# Mutations in a minibinder against a Bacteroidota plasmid stabilization system protein

Target sequence: MNYKYVMHEEAVKDLVEAYLWYEKQREGLGGEFLSAIQNIVLRISLNPEVFAERSNRKYREATVRKFPYSVVFSVYKRKKEIFISSVHHHKRDPYKKYRA

Starting binder: MSLPEEIKERFERKLEEGDKEDFFDVLLLFIKELREFSKKNGASRKEIEEALEEFLELIQEYREKKRKQ

Backbone model:
Amino acid sequence: MNYKYVMHEEAVKDLVEAYLWYEKQREGLGGEFLSAIQNIVLRISLNPEVFAERSNRKYREATVRKFPYSVVFSVYKRKKEIFISSVHHHKRDPYKKYRA
Amino acid sequence: MSLPEEIKERFERKLEEGDKEDFFDVLLLFIKELREFSKKNGASRKEIEEALEEFLELIQEYREKKRKQ
């Protein structure tokens, strides 16, 4: 049974920024990026616990294949929900990736 | 080129039903429709950027409405 996911508004903003940046590099690359995000979100919803907890133990992180981005999320087992708090570039400030 | 009003109204309705659809799913649909519109009508990168900025404003407006209720 899949987890239901909820994406934070700021994570959606992260996705739009990345999509536009990749489209500037090459037409269609933003679409490839979003497909990679969609795939990792599906994997998270199927089995979120295979992804490692980070130092604060409230968050897990999943690396996006082929792109230098990670999806940061929390698991709420009782509700069977995944809360996606950010999609961040590996070279950005890690402090900003954790949101309530 | 601004976002066509029909598309904007459709996504406003989806956001008002927000408890049933996640922002990520709405974004994916919006980008799909925007790309199809762009192929049919020819849109610059700047026009696509403006359309996505309008989409983000719609999300923010929806969030502000929920906070007041």

All structures and binding outcomes below were predicted computationally, and none was measured.

## Mutant 1: D22Y, D25V, L56W

Binder D22 hydrogen-bonded to the backbone of target M7, D25 hydrogen-bonded to target Y5, and L56 lay against target V12, K13 and V16. Given these mutations, the binder was expected to fall far short of the starting design. No reliable complex was obtained. Lost hydrogen bonds or crowding by tryptophan may have been responsible.

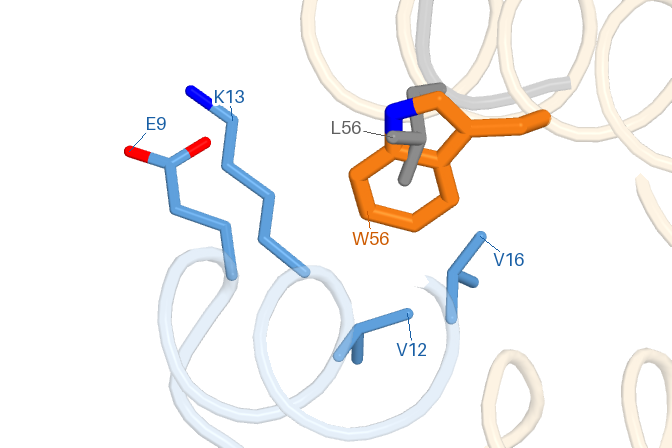
L56W beside target E9, V12, K13 and V16, with the old side chain gray, the new one orange and target residues blue. These views use one predicted model apiece and draw its polar contacts as dashes; the discussion ignores those that don't recur across predictions.

## Mutant 2: D22K, F23M, E49F

D22 bordered the target's Y5–M7 strand, while F23 touched target E9 and E49 touched L20. The mutations weakened predicted binding. M23 met target V12 and F49 spread across L20, E23 and K24, but K22 made no lasting contact. Losing the backbone hydrogen bond may have outweighed the added packing.

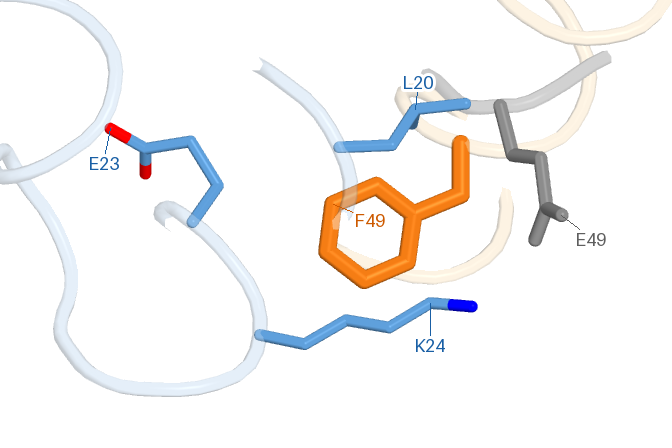
E49F with target L20, E23 and K24.

## Mutant 3: F23T, F24Y, R35H

F23 touched target E9, R35 grazed Y19, and F24 nestled among Y5, M7, L15, I37, Q38 and V41. For this mutant, modelled association was strongly disfavored relative to the starting design. Its placement was uncertain. A tyrosine hydroxyl might have been costly in that largely nonpolar pocket, although the mutations were not separated.

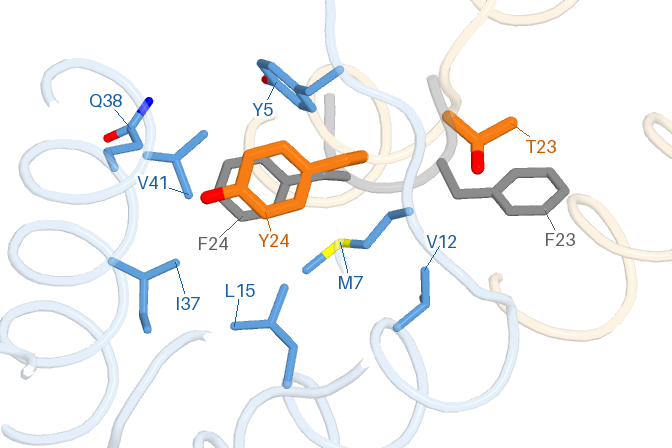
F24Y and F23T with target Y5, M7, V12, L15, I37, Q38 and V41.

## Mutant 4: D22F, F24V, I31W

D22 held the target strand, F24 filled the adjacent pocket, and I31 rested on target Y19 and L34. The combination was a heavy loser in predicted binding, and no dependable pose emerged. Valine probably underfilled the pocket, and phenylalanine could not reproduce aspartate's side-chain hydrogen bonding.

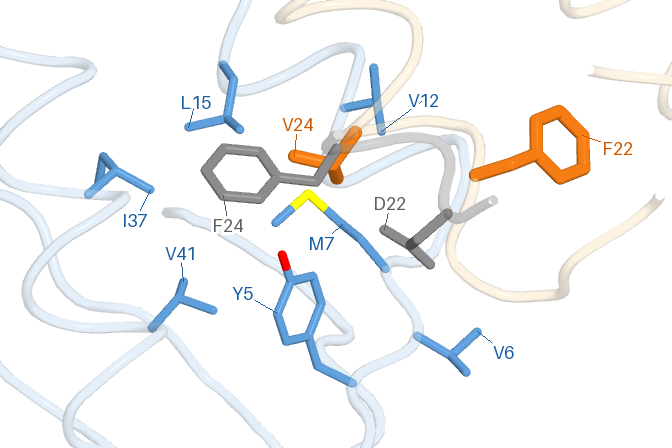
F24V and D22F, laid onto the earlier design's pose, with target Y5, V6, M7, V12, L15, I37 and V41.

## Mutant 5: F23L, L52A, R63E

F23 touched target E9, R63 formed a salt bridge with it, and L52 covered target V16, Y19 and L20. The mutant was computed to bind about as well as the starting design. L23 reached E9 and V12, while A52 kept only L20. E63 sat near the like charges of target E9 and E10 but paired with K13, which may have offset the lost bridge.

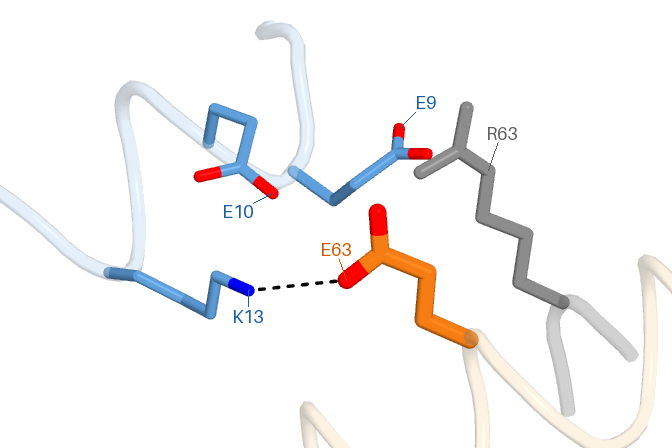
R63E with target E9, E10 and K13.

## Mutant 6: I48Y, E49I, I59M

I48 had no stable target contact, E49 touched L20, and I59 brushed E9 and V12. With these replaced, the binder was expected to fall short of the starting design. Y48 hydrogen-bonded to target Y19, I49 met E23 and K24, and M59 met V12 and V16. However, binder L27 lost target L15 and L52 lost V16, suggesting that the new contacts displaced useful packing.

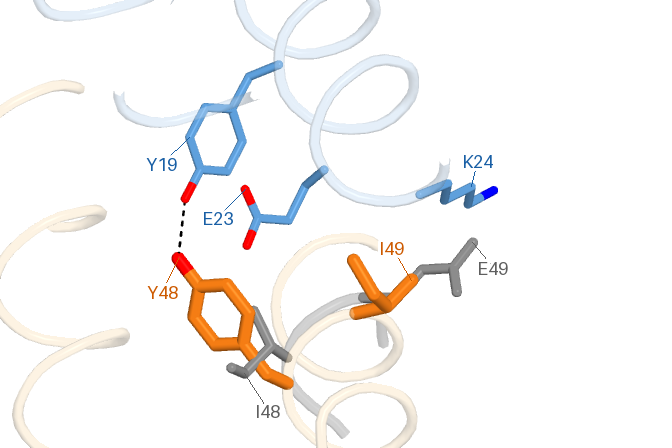
E49I and I48Y with target Y19, E23 and K24, the old binder laid onto the new pose.

## Mutant 7: L52I, E53R

L52 lay on target V16, Y19 and L20, whereas E53 had no consistent partner. The mutations left predicted binding essentially unchanged. I52 kept V16 and Y19, and R53 covered L20 and formed a salt bridge with target E17. That gain may have been balanced by packing lost at binder F24, D25 and L27.

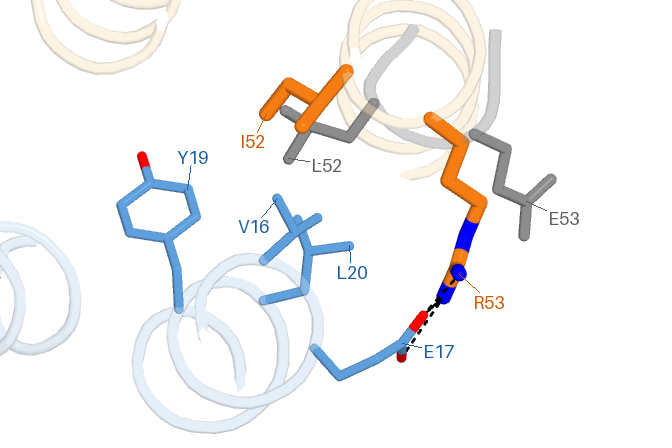
L52I and E53R with target V16, E17, Y19 and L20.

## Mutant 8: I48V, L52I

I48 did not engage the target steadily, while L52 spanned V16, Y19 and L20. For this pair, modelled association was disfavored relative to the starting design. V48 remained unengaged, and I52 again gave up L20. Unlike in mutant 7, no R53 covered that target leucine, which might explain the difference, as might the shorter side chain at 48.

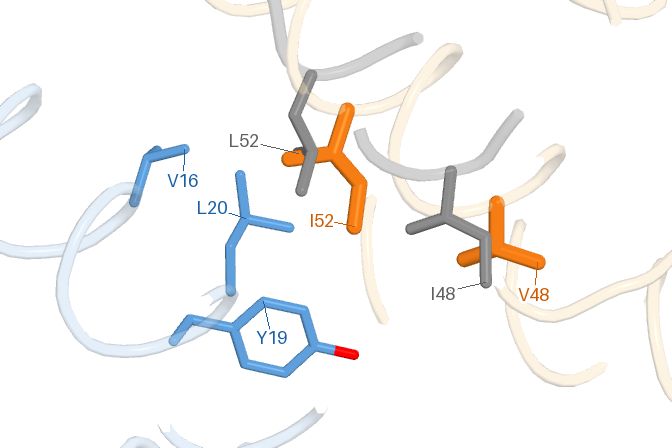
L52I and I48V with target V16, Y19 and L20.

## Mutant 9: E49K, L52N, I59V

E49 and L52 shared target L20, L52 also touched V16 and Y19, and I59 skimmed E9 and V12. This set lost heavily in predicted binding. The binder shifted, K49 and V59 made no stable contacts, and N52 only grazed Y19 and L20. Since alanine had been tolerated at 52, asparagine's polarity seemed a likelier problem than its size.

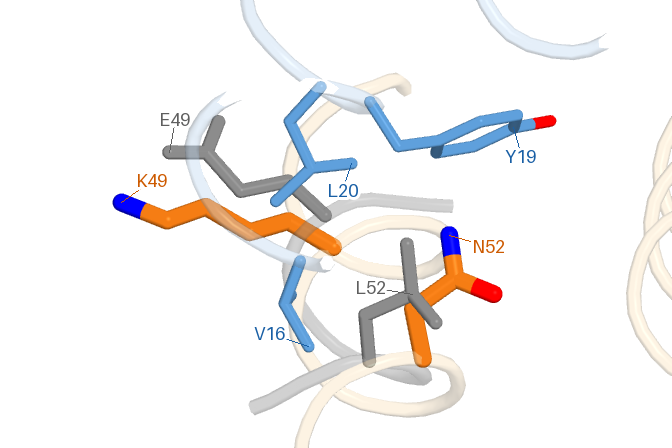
L52N and E49K with target V16, Y19 and L20.

## Mutant 10: I48L, E49L

I48 lacked a regular target partner, and E49 rested on L20. The mutant was computed to be a much poorer binder than the starting design. L48 stayed unengaged, L49 retained L20, and binder L52 lost target Y19. These small changes did not explain so large a decline.

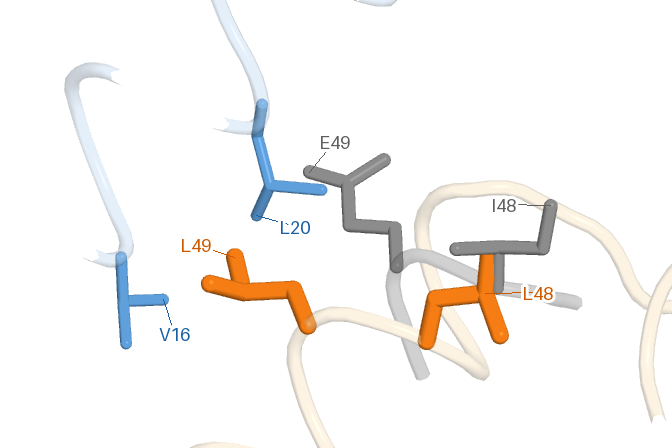
E49L and I48L with target V16 and L20.

## Mutant 11: F24L, L28A

F24 occupied the pocket lined by target M7, L15 and I37, and L28 lay against L34 and Q38. Given both mutations, the binder was expected to trail the starting design. L24 stayed in the pocket but no longer reached L15, A28 kept only L34, and binder D25 switched its hydrogen bond from target Y5 to Q38. The smaller side chains probably filled this surface less completely.

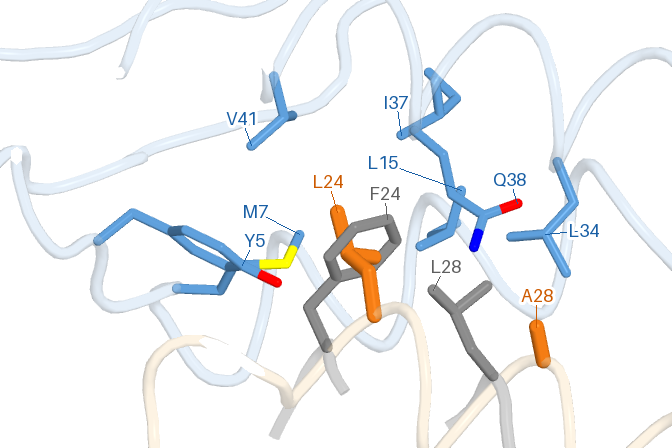
F24L and L28A with target Y5, M7, L15, L34, I37, Q38 and V41.

## Mutant 12: L28A, I48T, F55Y

L28 contacted target L34 and Q38, I48 had no firm contact, and F55 brushed V12. The mutations sharply weakened predicted binding. Y55 reached target V16, but A28 scarcely met L34 and T48 remained unengaged. The binder moved, separating F24 from target M7 and D25 from Y5, perhaps because reduced nonpolar bulk left its helices poorly seated.

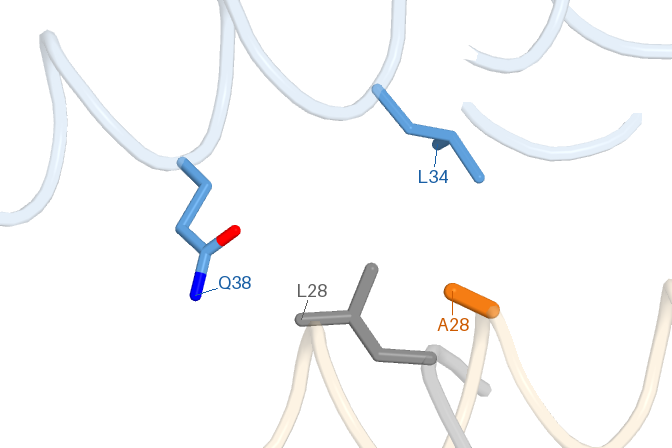
L28A with target L34 and Q38.

## Mutant 13: F23M, R35K, E53R

F23 touched target E9, R35 grazed Y19, and E53 had no settled partner. For this mutant, modelled association was favored over the starting design, making it the best design so far. M23 kept E9, K35 still grazed Y19, and R53 lightly touched L20. The contacts offered little explanation, although reversing the charge at 53 may have suited the nearby target E17.

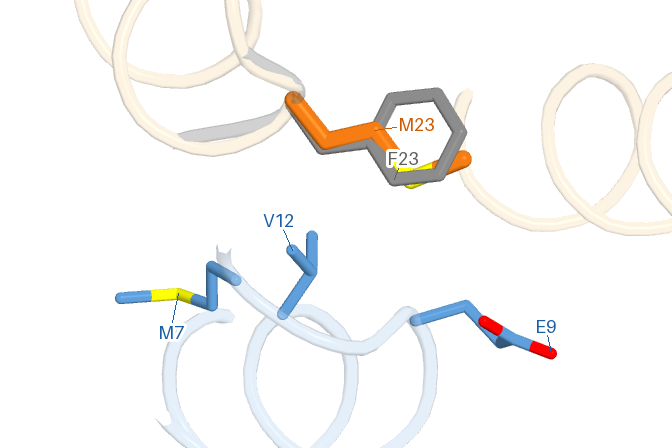
F23M with target M7, E9 and V12.

## Mutant 14: L28A, R63P

In mutant 13, L28 packed against target L34 and Q38, and R63 paired with E9. Their replacement was a large loss in predicted binding. A28 only brushed Q38, P63 made no lasting contact, and binder D22 lost its hydrogen bond to target M7. Proline may have distorted the binder's third helix, compounding the loss of leucine packing.

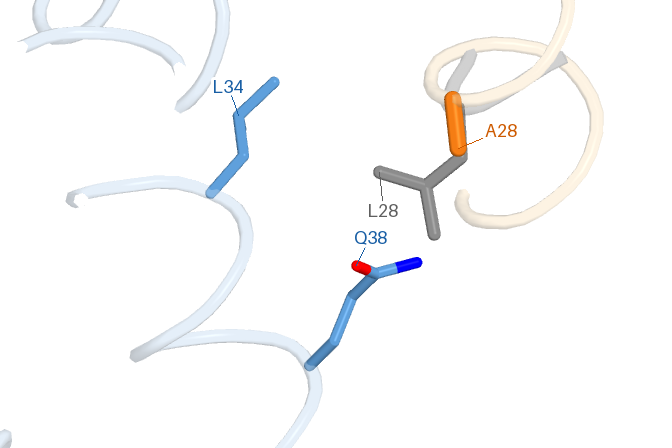
L28A with target L34 and Q38.

## Mutant 15: D22F, L28V, R53F

D22 gripped the target strand, L28 touched L34 and Q38, and R53 skimmed L20. The mutant was computed to bind far less well than the best design so far, mutant 13. F53 lay on L20, but F22 left the strand and V28 kept only Q38. The added aromatic contact apparently could not replace the lost hydrogen bond and packing.

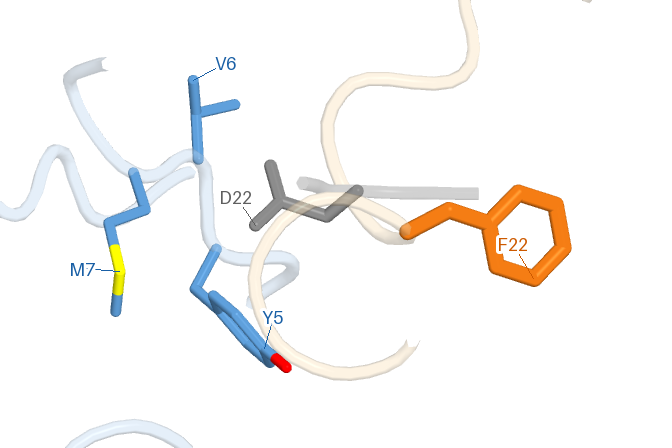
D22F with target Y5, V6 and M7.

## Mutant 16: I7F, Q60I

Neither I7, in the binder's first helix, nor Q60, in its third, contacted the target consistently. Given these mutations, the binder was expected to surpass mutant 13, and it became the best design so far. The new residues also stayed off the target, but binder R53 settled onto target L20 and I59 onto V12. The benefit was presumably indirect, perhaps through packing within the binder.

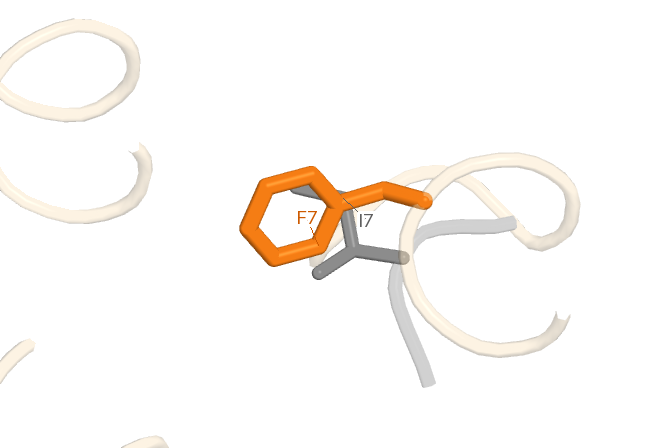
I7F, with no target residue near enough to be drawn.

## Mutant 17: L27F, L28V

In mutant 16, L27 touched target L15 and V16, and L28 touched L34 and Q38. The mutations weakened predicted binding. F27 extended to Y19 and L34, while V28 kept only Q38. Binder L52 lost target V16, I59 lost V12, and R53 lost a salt bridge with E17. The larger ring may have displaced the third helix, though valine could also have contributed.

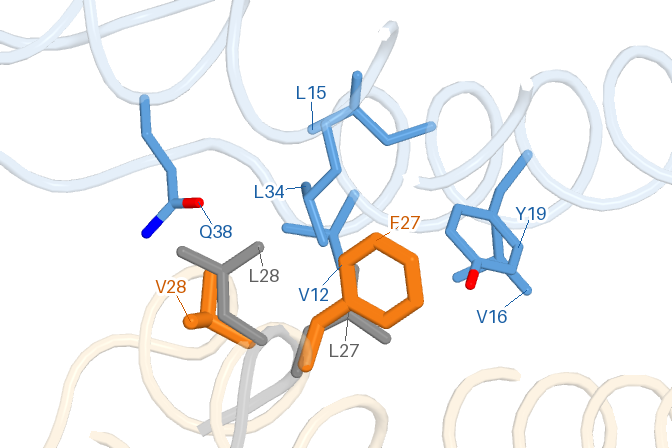
L27F and L28V with target V12, L15, V16, Y19, L34 and Q38.

## Final design and the target's preferences

The best design overall was mutant 16, which carried I7F, F23M, R35K, E53R and Q60I and was predicted to bind far better than the starting design, in a confidently modelled complex.

Final binder: MSLPEEFKERFERKLEEGDKEDMFDVLLLFIKELKEFSKKNGASRKEIEEALREFLELIIEYREKKRKQ

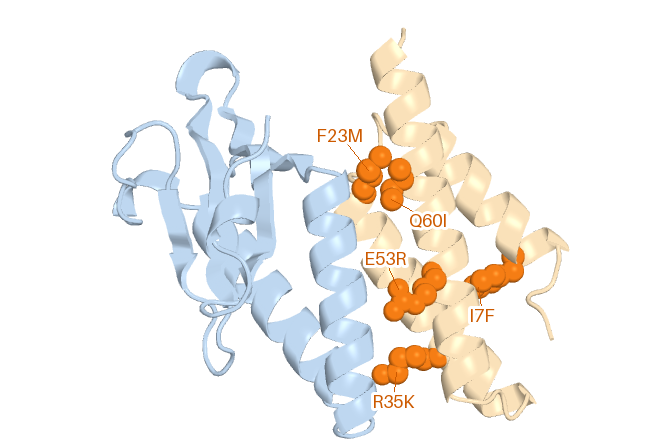
The final complex, with the target pale blue, the binder pale orange and side chains that differ from the start as orange spheres.

The predictions favored keeping binder D22 and D25, which hydrogen-bonded to the target's M7 backbone and Y5, and F24, which filled the neighboring pocket. Medium-sized nonpolar side chains at binder 27, 28, 31, 52 and 56 covered the target helices around V12, L15, V16, Y19, L20 and L34. At the edges, binder R53 paired with target E17, and R63 and R67 with E9, although glutamate at 63 was tolerated in one combination.

Every mutant that replaced D22, F24, I48 or E49, or shortened L28, fared worse in the predictions, as did those with asparagine at 52 or proline at 63. Because mutations always came in groups, no individual effect was established. Overall, the predictions favored preserving the central hydrogen bonds and packing while adjusting peripheral positions, rather than adding bulk at the center to gain contacts.